# Substitutions in a minibinder against a Microvirga solute-binding protein

The target is a solute-binding protein family 3/N-terminal domain-containing protein from Microvirga.

Target sequence: MAIAAGLLLGLGAGPCLSQAQAPAPQPVIRVAVEGAYPPFNFIEANDELQGFEVDLLKSLCEVMGVRCELVQQEWDGLVRGLLDREYDAIMSSVEITERRRKRIAFSDPYYRIPAIFIGSKETAPGEVSPAALAGKTIGTTDRSDHETYLREFYRDSQIEVYAKADEANLDLLVGRLDAVFGDKRLLSRFLESREGNCCHVLGDTPKDPAYRHQSYGVGLRKEDEALREQFNRAIAAVQANGTYDRIRAKYFSFDIK

Starting binder: MLVYYRYRDDSGQTVWDPHEVDSEAEAERRLRSFRREYGDDAVAFPASNRDGDDDLDSDDDDF

Here is the predicted structure of the unmutated complex.
């Protein structure tokens, strides 16, 4: 009785076999964009979606190894369409807020709106802390995140509110304000104008952790955590490798990371 | 309303130039001024109004 058992059963052939290595189909990620928020997203006369967010998305999708399809969606339908699974992501200048986090998840921010202090050229730049501006008059726009920040942290300053940045800037020019705090996009334009020759940057965007940036992220379904992490890795990669800065430079002369 | 003007500056760089404007007539006058200075391919882009509809910003959504 010789039982030749087991050598054929112990092949372990599975470990050395190359499985069918035909590439899996590339996943398609459908991404909603409004197309009505220049220069971030907009439509040219030829109906093409374009802008900073479209250019950035193309680079993110390349890094992620996925094929992305744009879906044009009106602002009011963006979250509904996401939750109804008409698409998989929103990349359409959606501000990250606690209210919106109740309904959807977000990637890490891919841009922020910078803010600056400006003032008379007779005022030395550098110190725009609450202590440095105590007893000073600061202008800003009405019902803005800038007003909210100033009222919370610049409690020893007089806060004057205006419907438009240009109105605050006029009062700065004529000496009714010591500083203006607001959107770097608009205030930089004022400083470049003839009227703004009076004035210069006193301080750049606050680095205080209590300052809430207007931050913009990719909107995602809460259950799609793996997709969120893919976007987060891709955002970090394009920021680190110079791709972000090349895309940004087409639209803005300053950093928006 | 906020309007972005896209034009090429004297160095050949594309510029996105935001302006607060009070009327469509002002927006058109600014466009004509940019075209006179920077060329006929200057374009005006008004930004969409995001006020007034709560579907995206359902701020009392308790779900």
């Amino acid at each position: 009785m010789a039982i030749a058992a087991g050598l054929l059963l112990g092949l372990g052939a599975g470990p050395c076999l190359s499985q069918a290595q035909a590439p899996a189909p590339q996943p398609v990620i459908r991404v909603a964009v409004e197309g009505a928020y220049p220069p971030f997203n907009f439509i040219e006369a030829n109906d093409e979606l374009q802008g900073f967010e479209v250019d950035l998305l193309k680079s993110l999708c390349e890094v992620m190894g996925v094929r992305c399809e744009l879906v044009q969606q009106e602002w009011d339908g963006l979250v509904r369409g996401l939750l109804d699974r008409e698409y998989d992501a929103i990349m359409s200048s959606v501000e990250i807020t606690e209210r919106r986090r109740k309904r959807i998840a977000f990637s890490d921010p891919y841009y922020r709106i910078p803010a600056i202090f400006i003032g008379s050229k007779e005022t030395a730049p550098g110190e725009v802390s609450p202590a440095a501006l105590a007893g000073k008059t600061i202008g800003t726009t009405d019902r803005s995140d800038h007003e909210t920040y100033l009222r919370e942290f610049y409690r020893d300053s007089q806060i004057e509110v205006y419907a438009k940045a240009d109105e605050a800037n006029l009062d700065l020019l004529v000496g009714r304000l010591d500083a203006v705090f607001g959107d770097k996009r608009l205030l930089s334009r004022f400083l470049e104008s003839r009227e703004g020759n009076c004035c210069h940057v006193l301080g750049d965007t606050p680095k205080d952790p209590a300052y809430r940036h207007q931050s913009y992220g990719v909107g995602l379904r809460k259950e799609d955590e793996a997709l969120r992490e893919q976007f987060n890795r891709a955002i970090a990669a394009v920021q680190a490798n110079g791709t972000y800065d090349r895309i940004r430079a087409k639209y803005f002369s300053f950093d928006i990371k | 309303m906020l309007v972005y003007y896209r034009y090429r500056d004297d160095s050949g760089q594309t510029v996105w130039d935001p302006h607060e404007v009070d009327s469509e007539a002002e927006a058109e006058r600014r466009l004509r001024s940019f075209r006179r200075e920077y060329g006929d391919d200057a374009v005006a882009f008004p930004a969409s109004n995001r006020d007034g509809d709560d579907d995206l910003d359902s701020d009392d959504d308790d779900f």

All structures and binding effects described here are computed, not measured.

## Arg6 to Leu and Ala47 to Met

In the starting binder, the first reference, Arg6 forms a salt bridge with target Glu44, and loop residue Ala47 rests against target Pro38. What happens when they become Leu and Met?

The pair is predicted to be severely damaging. The mutant cannot be placed reliably on the target, so its contacts offer no explanation. Lost charge pairing or crowding near Pro38 could be responsible.

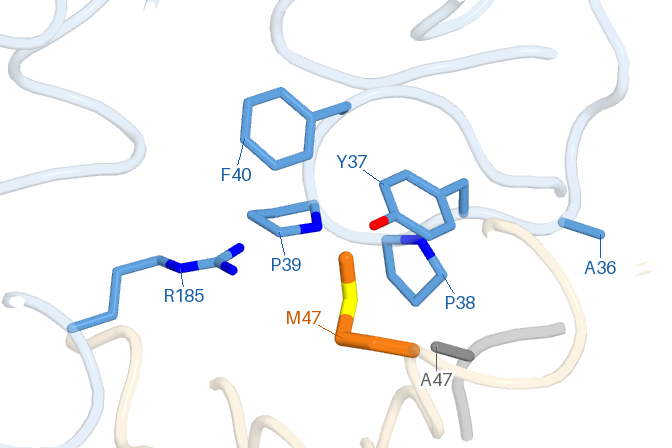
Ala47 (gray) to Met (orange), with the mutant overlaid on the reference pose near target Tyr37, Pro38 and Arg185 (blue). Only one of the repeated predictions is pictured each time, with dashes for its possible hydrogen bonds; the text follows the consensus of the predictions, so the two can differ.

## Asp55 to Pro and Leu56 to Phe

In a binder loop, Asp55 lies against target Asp76, while Leu56 touches target Trp75, Val79 and Arg100. How do Pro55 and Phe56 compare?

They are predicted to strengthen binding, and this mutant becomes the reference. Pro55 meets Trp75 as well as Asp76. Phe56 keeps the leucine's partners and adds target Leu78, Ile90, Val94 and Ile104. Nearby, binder Asp54 takes over a salt bridge to Arg100 from Asp57, which turns to target Arg99. The ring probably fills a hydrophobic pocket more fully, though removing an acid beside Asp76 may also help.

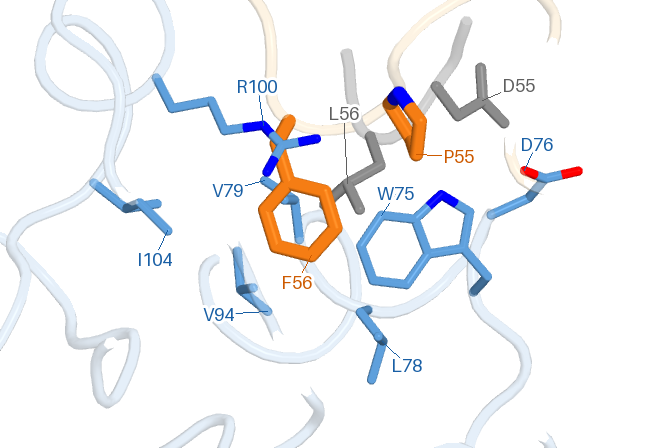
Asp55 to Pro and Leu56 to Phe, with target Trp75, Asp76, Leu78, Val79 and Ile104.

## Glu26 to Arg and Phe45 to Trp

Helix residue Glu26 pairs with target Lys164, and strand residue Phe45 contacts target Pro38 and Phe42. What do Arg26 and Trp45 do?

This mutant is expected to be a weaker binder. Arg26 has no lasting partner, while Trp45 extends to target Ile43 and Glu44. Reversing the charge near Lys164 may be costly, or the larger ring may fit poorly despite touching more.

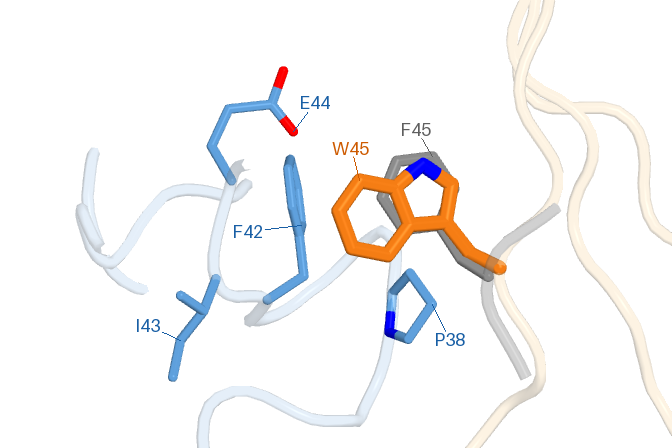
Phe45 to Trp beside target Pro38, Phe42, Ile43 and Glu44.

## Leu2 to Phe and Arg50 to Glu

Leu2 grazes target Arg185 and Leu186. Loop residue Arg50 forms a salt bridge with target Glu34, lies against Tyr37 and Trp75, and hydrogen-bonds to the backbone of Ser92 and Ser93. What follows from Phe2 and Glu50?

They are predicted to destabilize the complex greatly. Phe2 settles against Leu186, but Glu50 retains only Trp75, and binder Ser48 loses its hydrogen bond to Glu34. An acid probably suits this site poorly, since it repels Glu34 and cannot donate arginine's hydrogen bonds.

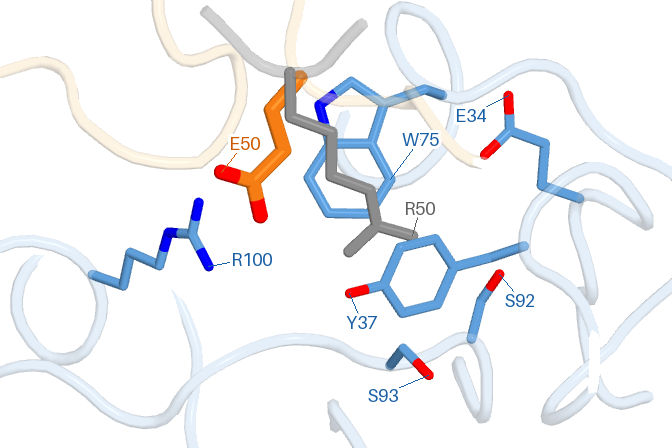
Arg50 to Glu among target Glu34, Tyr37, Trp75, Ser92 and Ser93.

## Asp59 to Ala

Asp59, in the binder's acidic tail, only brushes target Arg103. Does trimming it to Ala matter?

The substitution is predicted to be tolerated, with no clear gain, so the reference stands. Ala59 makes no persistent contact, suggesting that the acid contributes little.

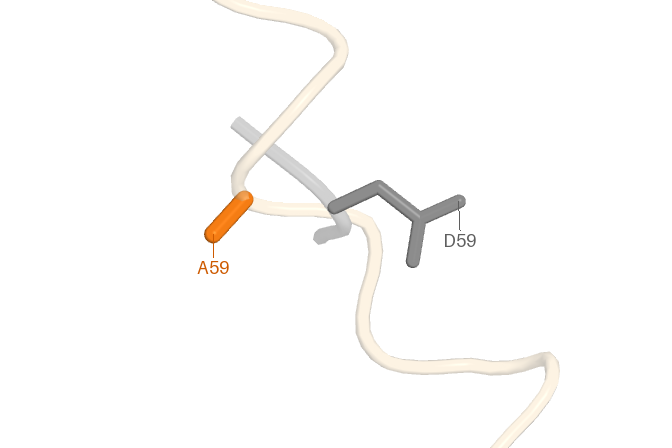
Asp59 to Ala, with no target residue close enough to show.

## Asp60 to Phe

Neighboring Asp60 has no regular partner on the target. What does an aromatic ring do here?

Predicted binding is essentially unchanged, and Asp60 stays. Phe60 only skims target Arg103, probably burying too little surface to count.

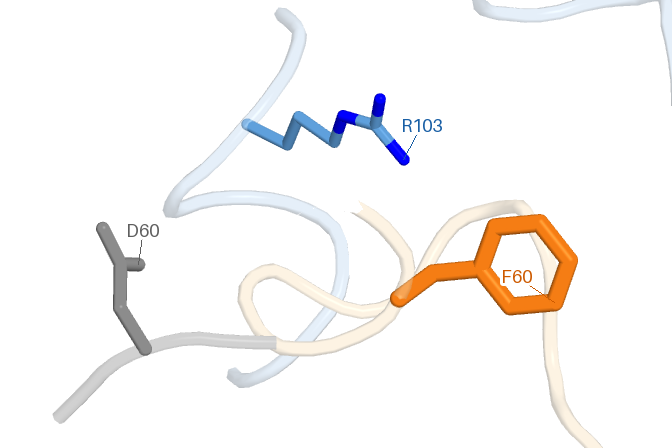
Asp60 to Phe near target Arg103, with the reference overlaid on the mutant's pose.

## Arg6 to Tyr and Arg50 to Asn

Arg6 pairs with target Glu44, and Arg50 with target Glu34 beside Tyr37 and Trp75. How do uncharged Tyr6 and Asn50 fare?

They are predicted to weaken binding sharply. The binder shifts, and its Tyr4 leaves target Pro38 and Pro39. Tyr6 touches Pro39, while Asn50 only grazes target Glu95, Arg100 and Asp145. One or both arginines likely help hold the binder in register.

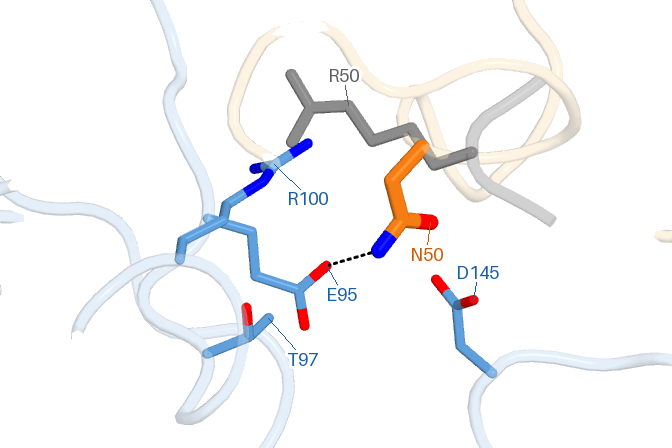
Arg50 to Asn near target Glu95, Thr97, Arg100 and Asp145, with the reference overlaid on the mutant's pose.

## Phe45 to Met and Ser48 to Arg

Phe45 sits against target Pro38 and Phe42, while loop residue Ser48 hydrogen-bonds to target Glu34 and the Ala36 backbone. What comes of Met45 and Arg48?

Together they are predicted to stabilize the complex, and both enter the reference. Met45 keeps the ring's partners and adds target Glu44. Arg48 preserves the backbone-to-backbone bond with Ala36 and forms a salt bridge with Glu34. Extra charge pairing is a plausible cause, although the flexible methionine may share the credit.

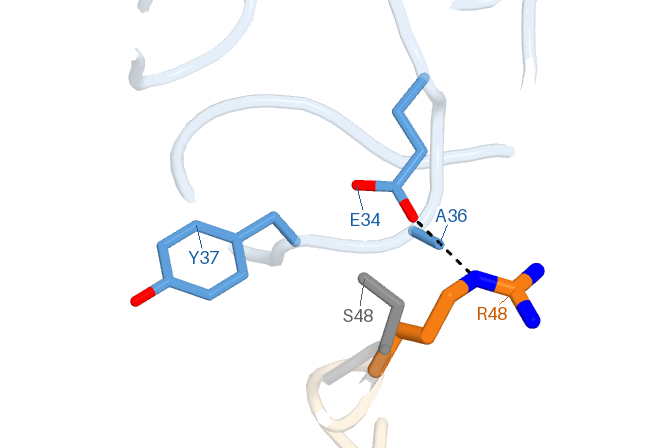
Ser48 to Arg beside target Glu34, Ala36 and Tyr37.

## Glu20 to Ala and Ala47 to Pro

Strand residue Glu20 touches target Lys164 and Leu186 and hydrogen-bonds to the Ala165 backbone, close to the like charge of Asp166. Binder Ala47 now contacts target Tyr37. What changes with Ala20 and Pro47?

The pair is predicted to be tolerated, without displacing the reference. Ala20 hardly reaches the target, and Pro47 stays on Tyr37. Relief from charge repulsion may offset the lost hydrogen bond.

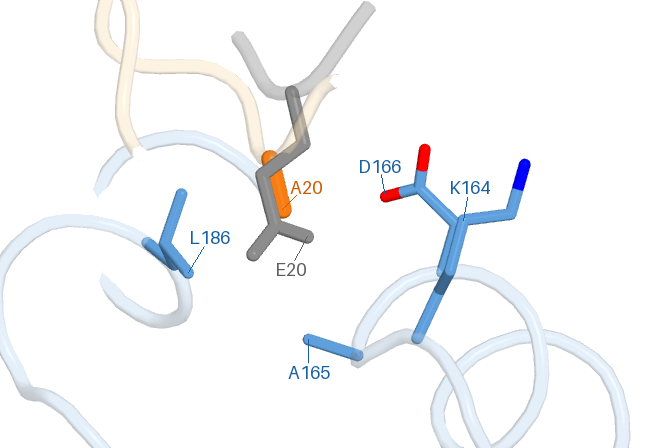
Glu20 to Ala near target Lys164, Ala165, Asp166 and Leu186.

## Asp10 to His and Ser58 to Ala

In the binder's loops, Asp10 has no stable target contact and Ser58 lightly touches target Arg103. Do His10 and Ala58 make a difference?

The mutant is expected to bind about as well as the reference, which is retained. His10 finds no partner, and Ala58 sits more snugly against Arg103, apparently to little effect.

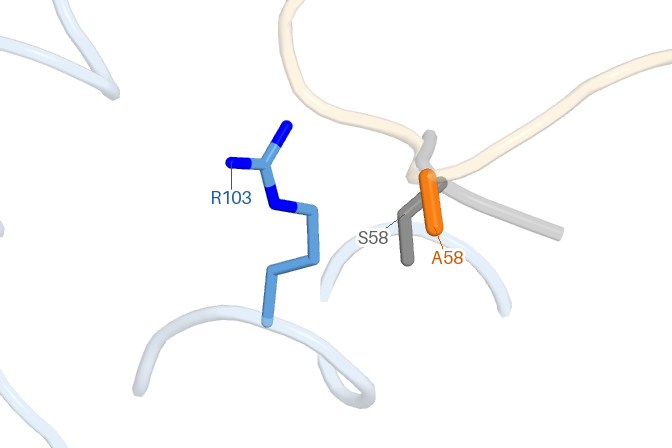
Ser58 to Ala beside target Arg103.

## Tyr7 to Phe and Arg50 to Tyr

Strand residue Tyr7 just reaches target Arg189, while Arg50 engages target Glu34, Tyr37, Trp75, Ser92 and Ser93. What if they become Phe and Tyr?

The combination is predicted to be damaging. Phe7 loses touch with the target. Tyr50 keeps the aromatic neighbors and hydrogen-bonds to Glu34, but lacks the salt bridge and the bonds to the serines' backbone. Tyrosine seems to do only part of arginine's job.

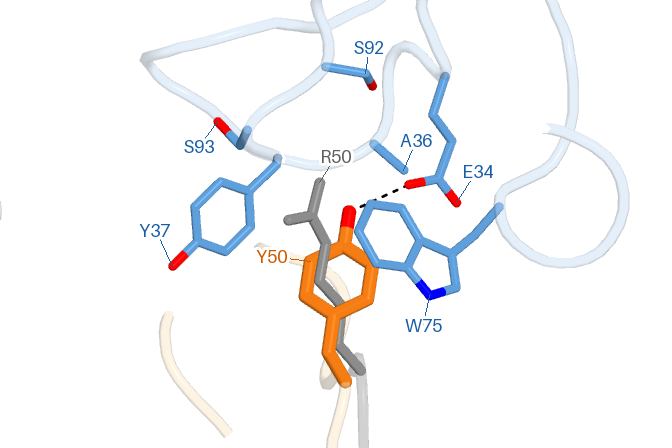
Arg50 to Tyr among target Glu34, Tyr37, Trp75, Ser92 and Ser93.

## Ala47 to Gln

The methyl group of Ala47 lies against target Tyr37. How does a longer, polar glutamine fare?

This substitution is predicted to be advantageous and joins the reference. Gln47 contacts both Tyr37 and Pro38 of the target and hydrogen-bonds to the Pro38 backbone. That bond, which the side chains of Ala, Met and Pro cannot donate, probably explains the gain. It also suggests that length alone is not the problem in the earlier Met47 mutant.

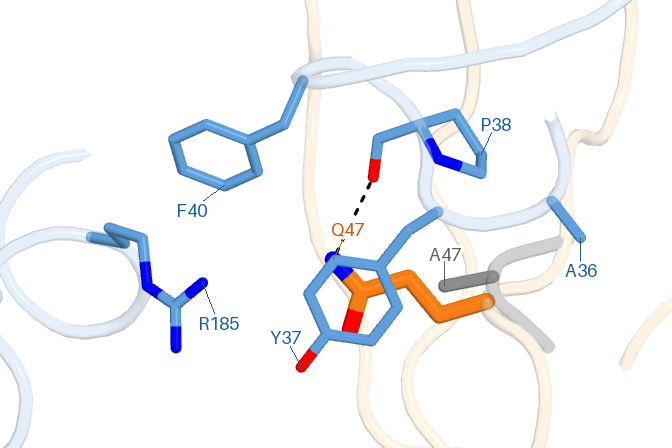
Ala47 to Gln near target Ala36, Tyr37, Pro38 and Phe40.

## Arg48 to Leu and Arg50 to Asp

Both binder arginines form salt bridges with target Glu34. What is the effect of Leu48 and Asp50?

A weaker binder is expected. Leu48 holds on to target Ala36, and Asp50 hydrogen-bonds to target Trp75, but neither pairs with Glu34. Asp50 also approaches target Asp76, so lost attraction and added repulsion may both contribute.

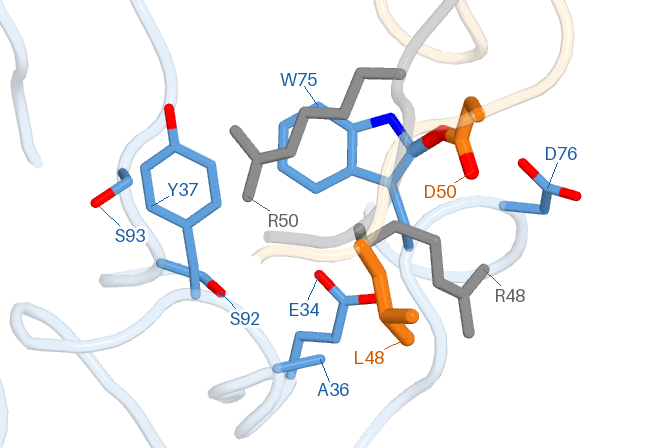
Arg48 to Leu and Arg50 to Asp, with target Glu34, Ala36, Trp75 and Asp76.

## Tyr7 to Gln and Asp62 to Tyr

In the current reference, Tyr7 hydrogen-bonds to target Arg189, and tail residue Asp62 pairs with target Arg99. How does the complex respond to Gln7 and Tyr62?

These substitutions are predicted to destabilize it. Neither new residue stays in contact, and binder Asp17 loses its salt bridge to Arg189. The cost probably comes from losing some of these polar links.

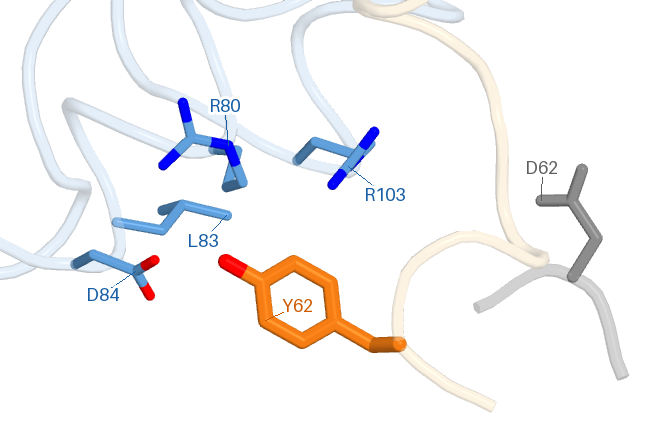
Asp62 to Tyr, with target Arg80, Leu83, Asp84 and Arg103 and the reference overlaid on the mutant's pose.

## Met45 to Phe and Phe56 to Leu

Met45 touches target Pro38, Phe42 and Glu44, and Phe56 occupies the pocket beside target Trp75. What happens when both return to their starting identities?

The reversal is predicted to weaken binding. Phe45 keeps the same partners, whereas Leu56 no longer reaches target Leu78, Ile90 or Ile104. An underfilled pocket is the likelier cause, though neither substitution is tested alone.

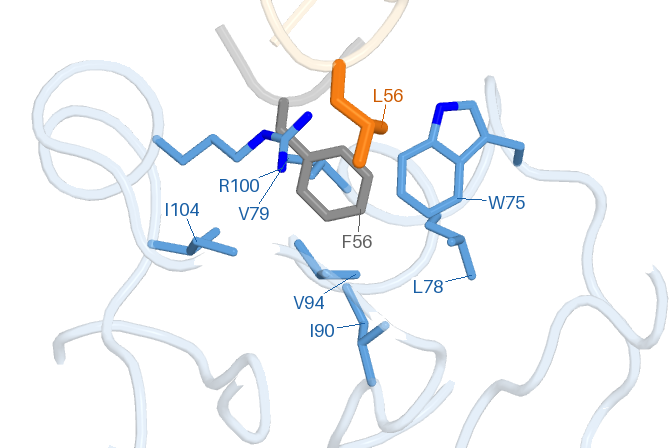
Phe56 to Leu among target Trp75, Leu78, Ile90, Val94 and Ile104.

## Asp22 to Ala and Asp62 to Ser

Loop residues Asp22 and Asp62 form salt bridges with target Lys164 and Arg99, respectively. What do small, neutral Ala22 and Ser62 bring?

Both are predicted to be tolerated together, and the reference is unchanged. Ala22 only brushes Lys164, and Ser62 has no steady partner. These bridges may be worth little because water competes for the charges. That hints that the earlier Gln7 and Tyr62 mutant suffers from something other than losing the acid.

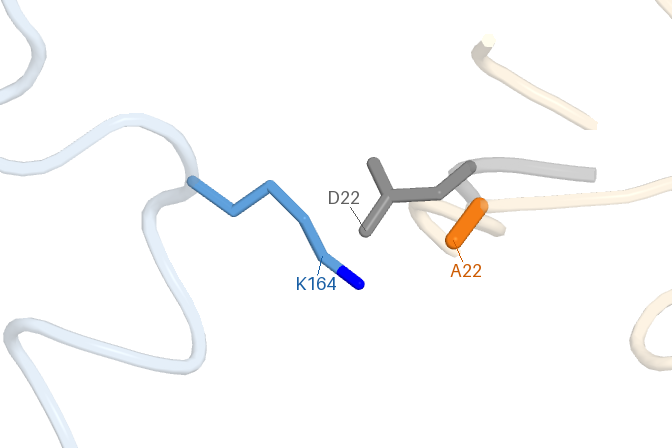
Asp22 to Ala beside target Lys164.

## Asp22 to Leu

Asp22 pairs with target Lys164. What about a hydrophobic leucine in its place?

The predicted effect is neutral, so Asp22 remains. Leu22 rests against Lys164, again suggesting that this salt bridge is dispensable.

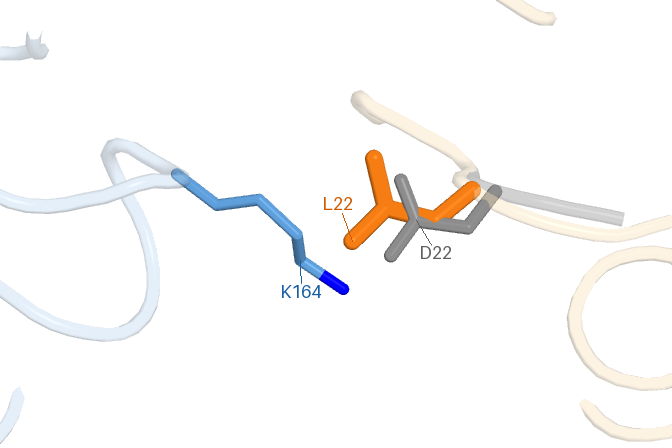
Asp22 to Leu beside target Lys164.

## The resulting design and what the target favors

The best design carries Phe45 to Met, Ala47 to Gln, Ser48 to Arg, Asp55 to Pro and Leu56 to Phe, and is expected to be a much stronger binder than the starting one.

Final binder: MLVYYRYRDDSGQTVWDPHEVDSEAEAERRLRSFRREYGDDAVAMPQRNRDGDDPFDSDDDDF

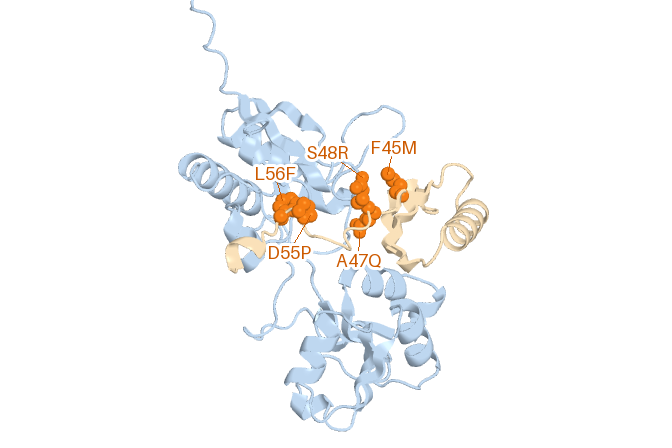
The final complex, with the target pale blue, the binder pale orange and the substituted side chains as orange spheres.

The predictions favor positive charge facing target Glu34, supplied by binder Arg48 and Arg50. Every mutant that replaces Arg50 is predicted to bind more weakly, although each also carries another substitution. At position 47 they favor glutamine, a hydrogen-bond donor that reaches the target backbone and the only gain shown in isolation. They also favor a large aromatic residue at 56 for the hydrophobic pocket, accompanied by proline at 55, and methionine at 45 in combination with Arg48.

Binder Tyr4 and Trp16 cover the area around target Pro39 but remain untested. Arg6, facing target Glu44, and Tyr7, facing target Arg189, appear worth keeping, while positions 10, 20, 22, 58, 59 and 60 accept the substitutions tried. Above all, the predictions argue against underfilling the pocket at 56, removing the arginines that meet the target's glutamates, or placing an acid at 50.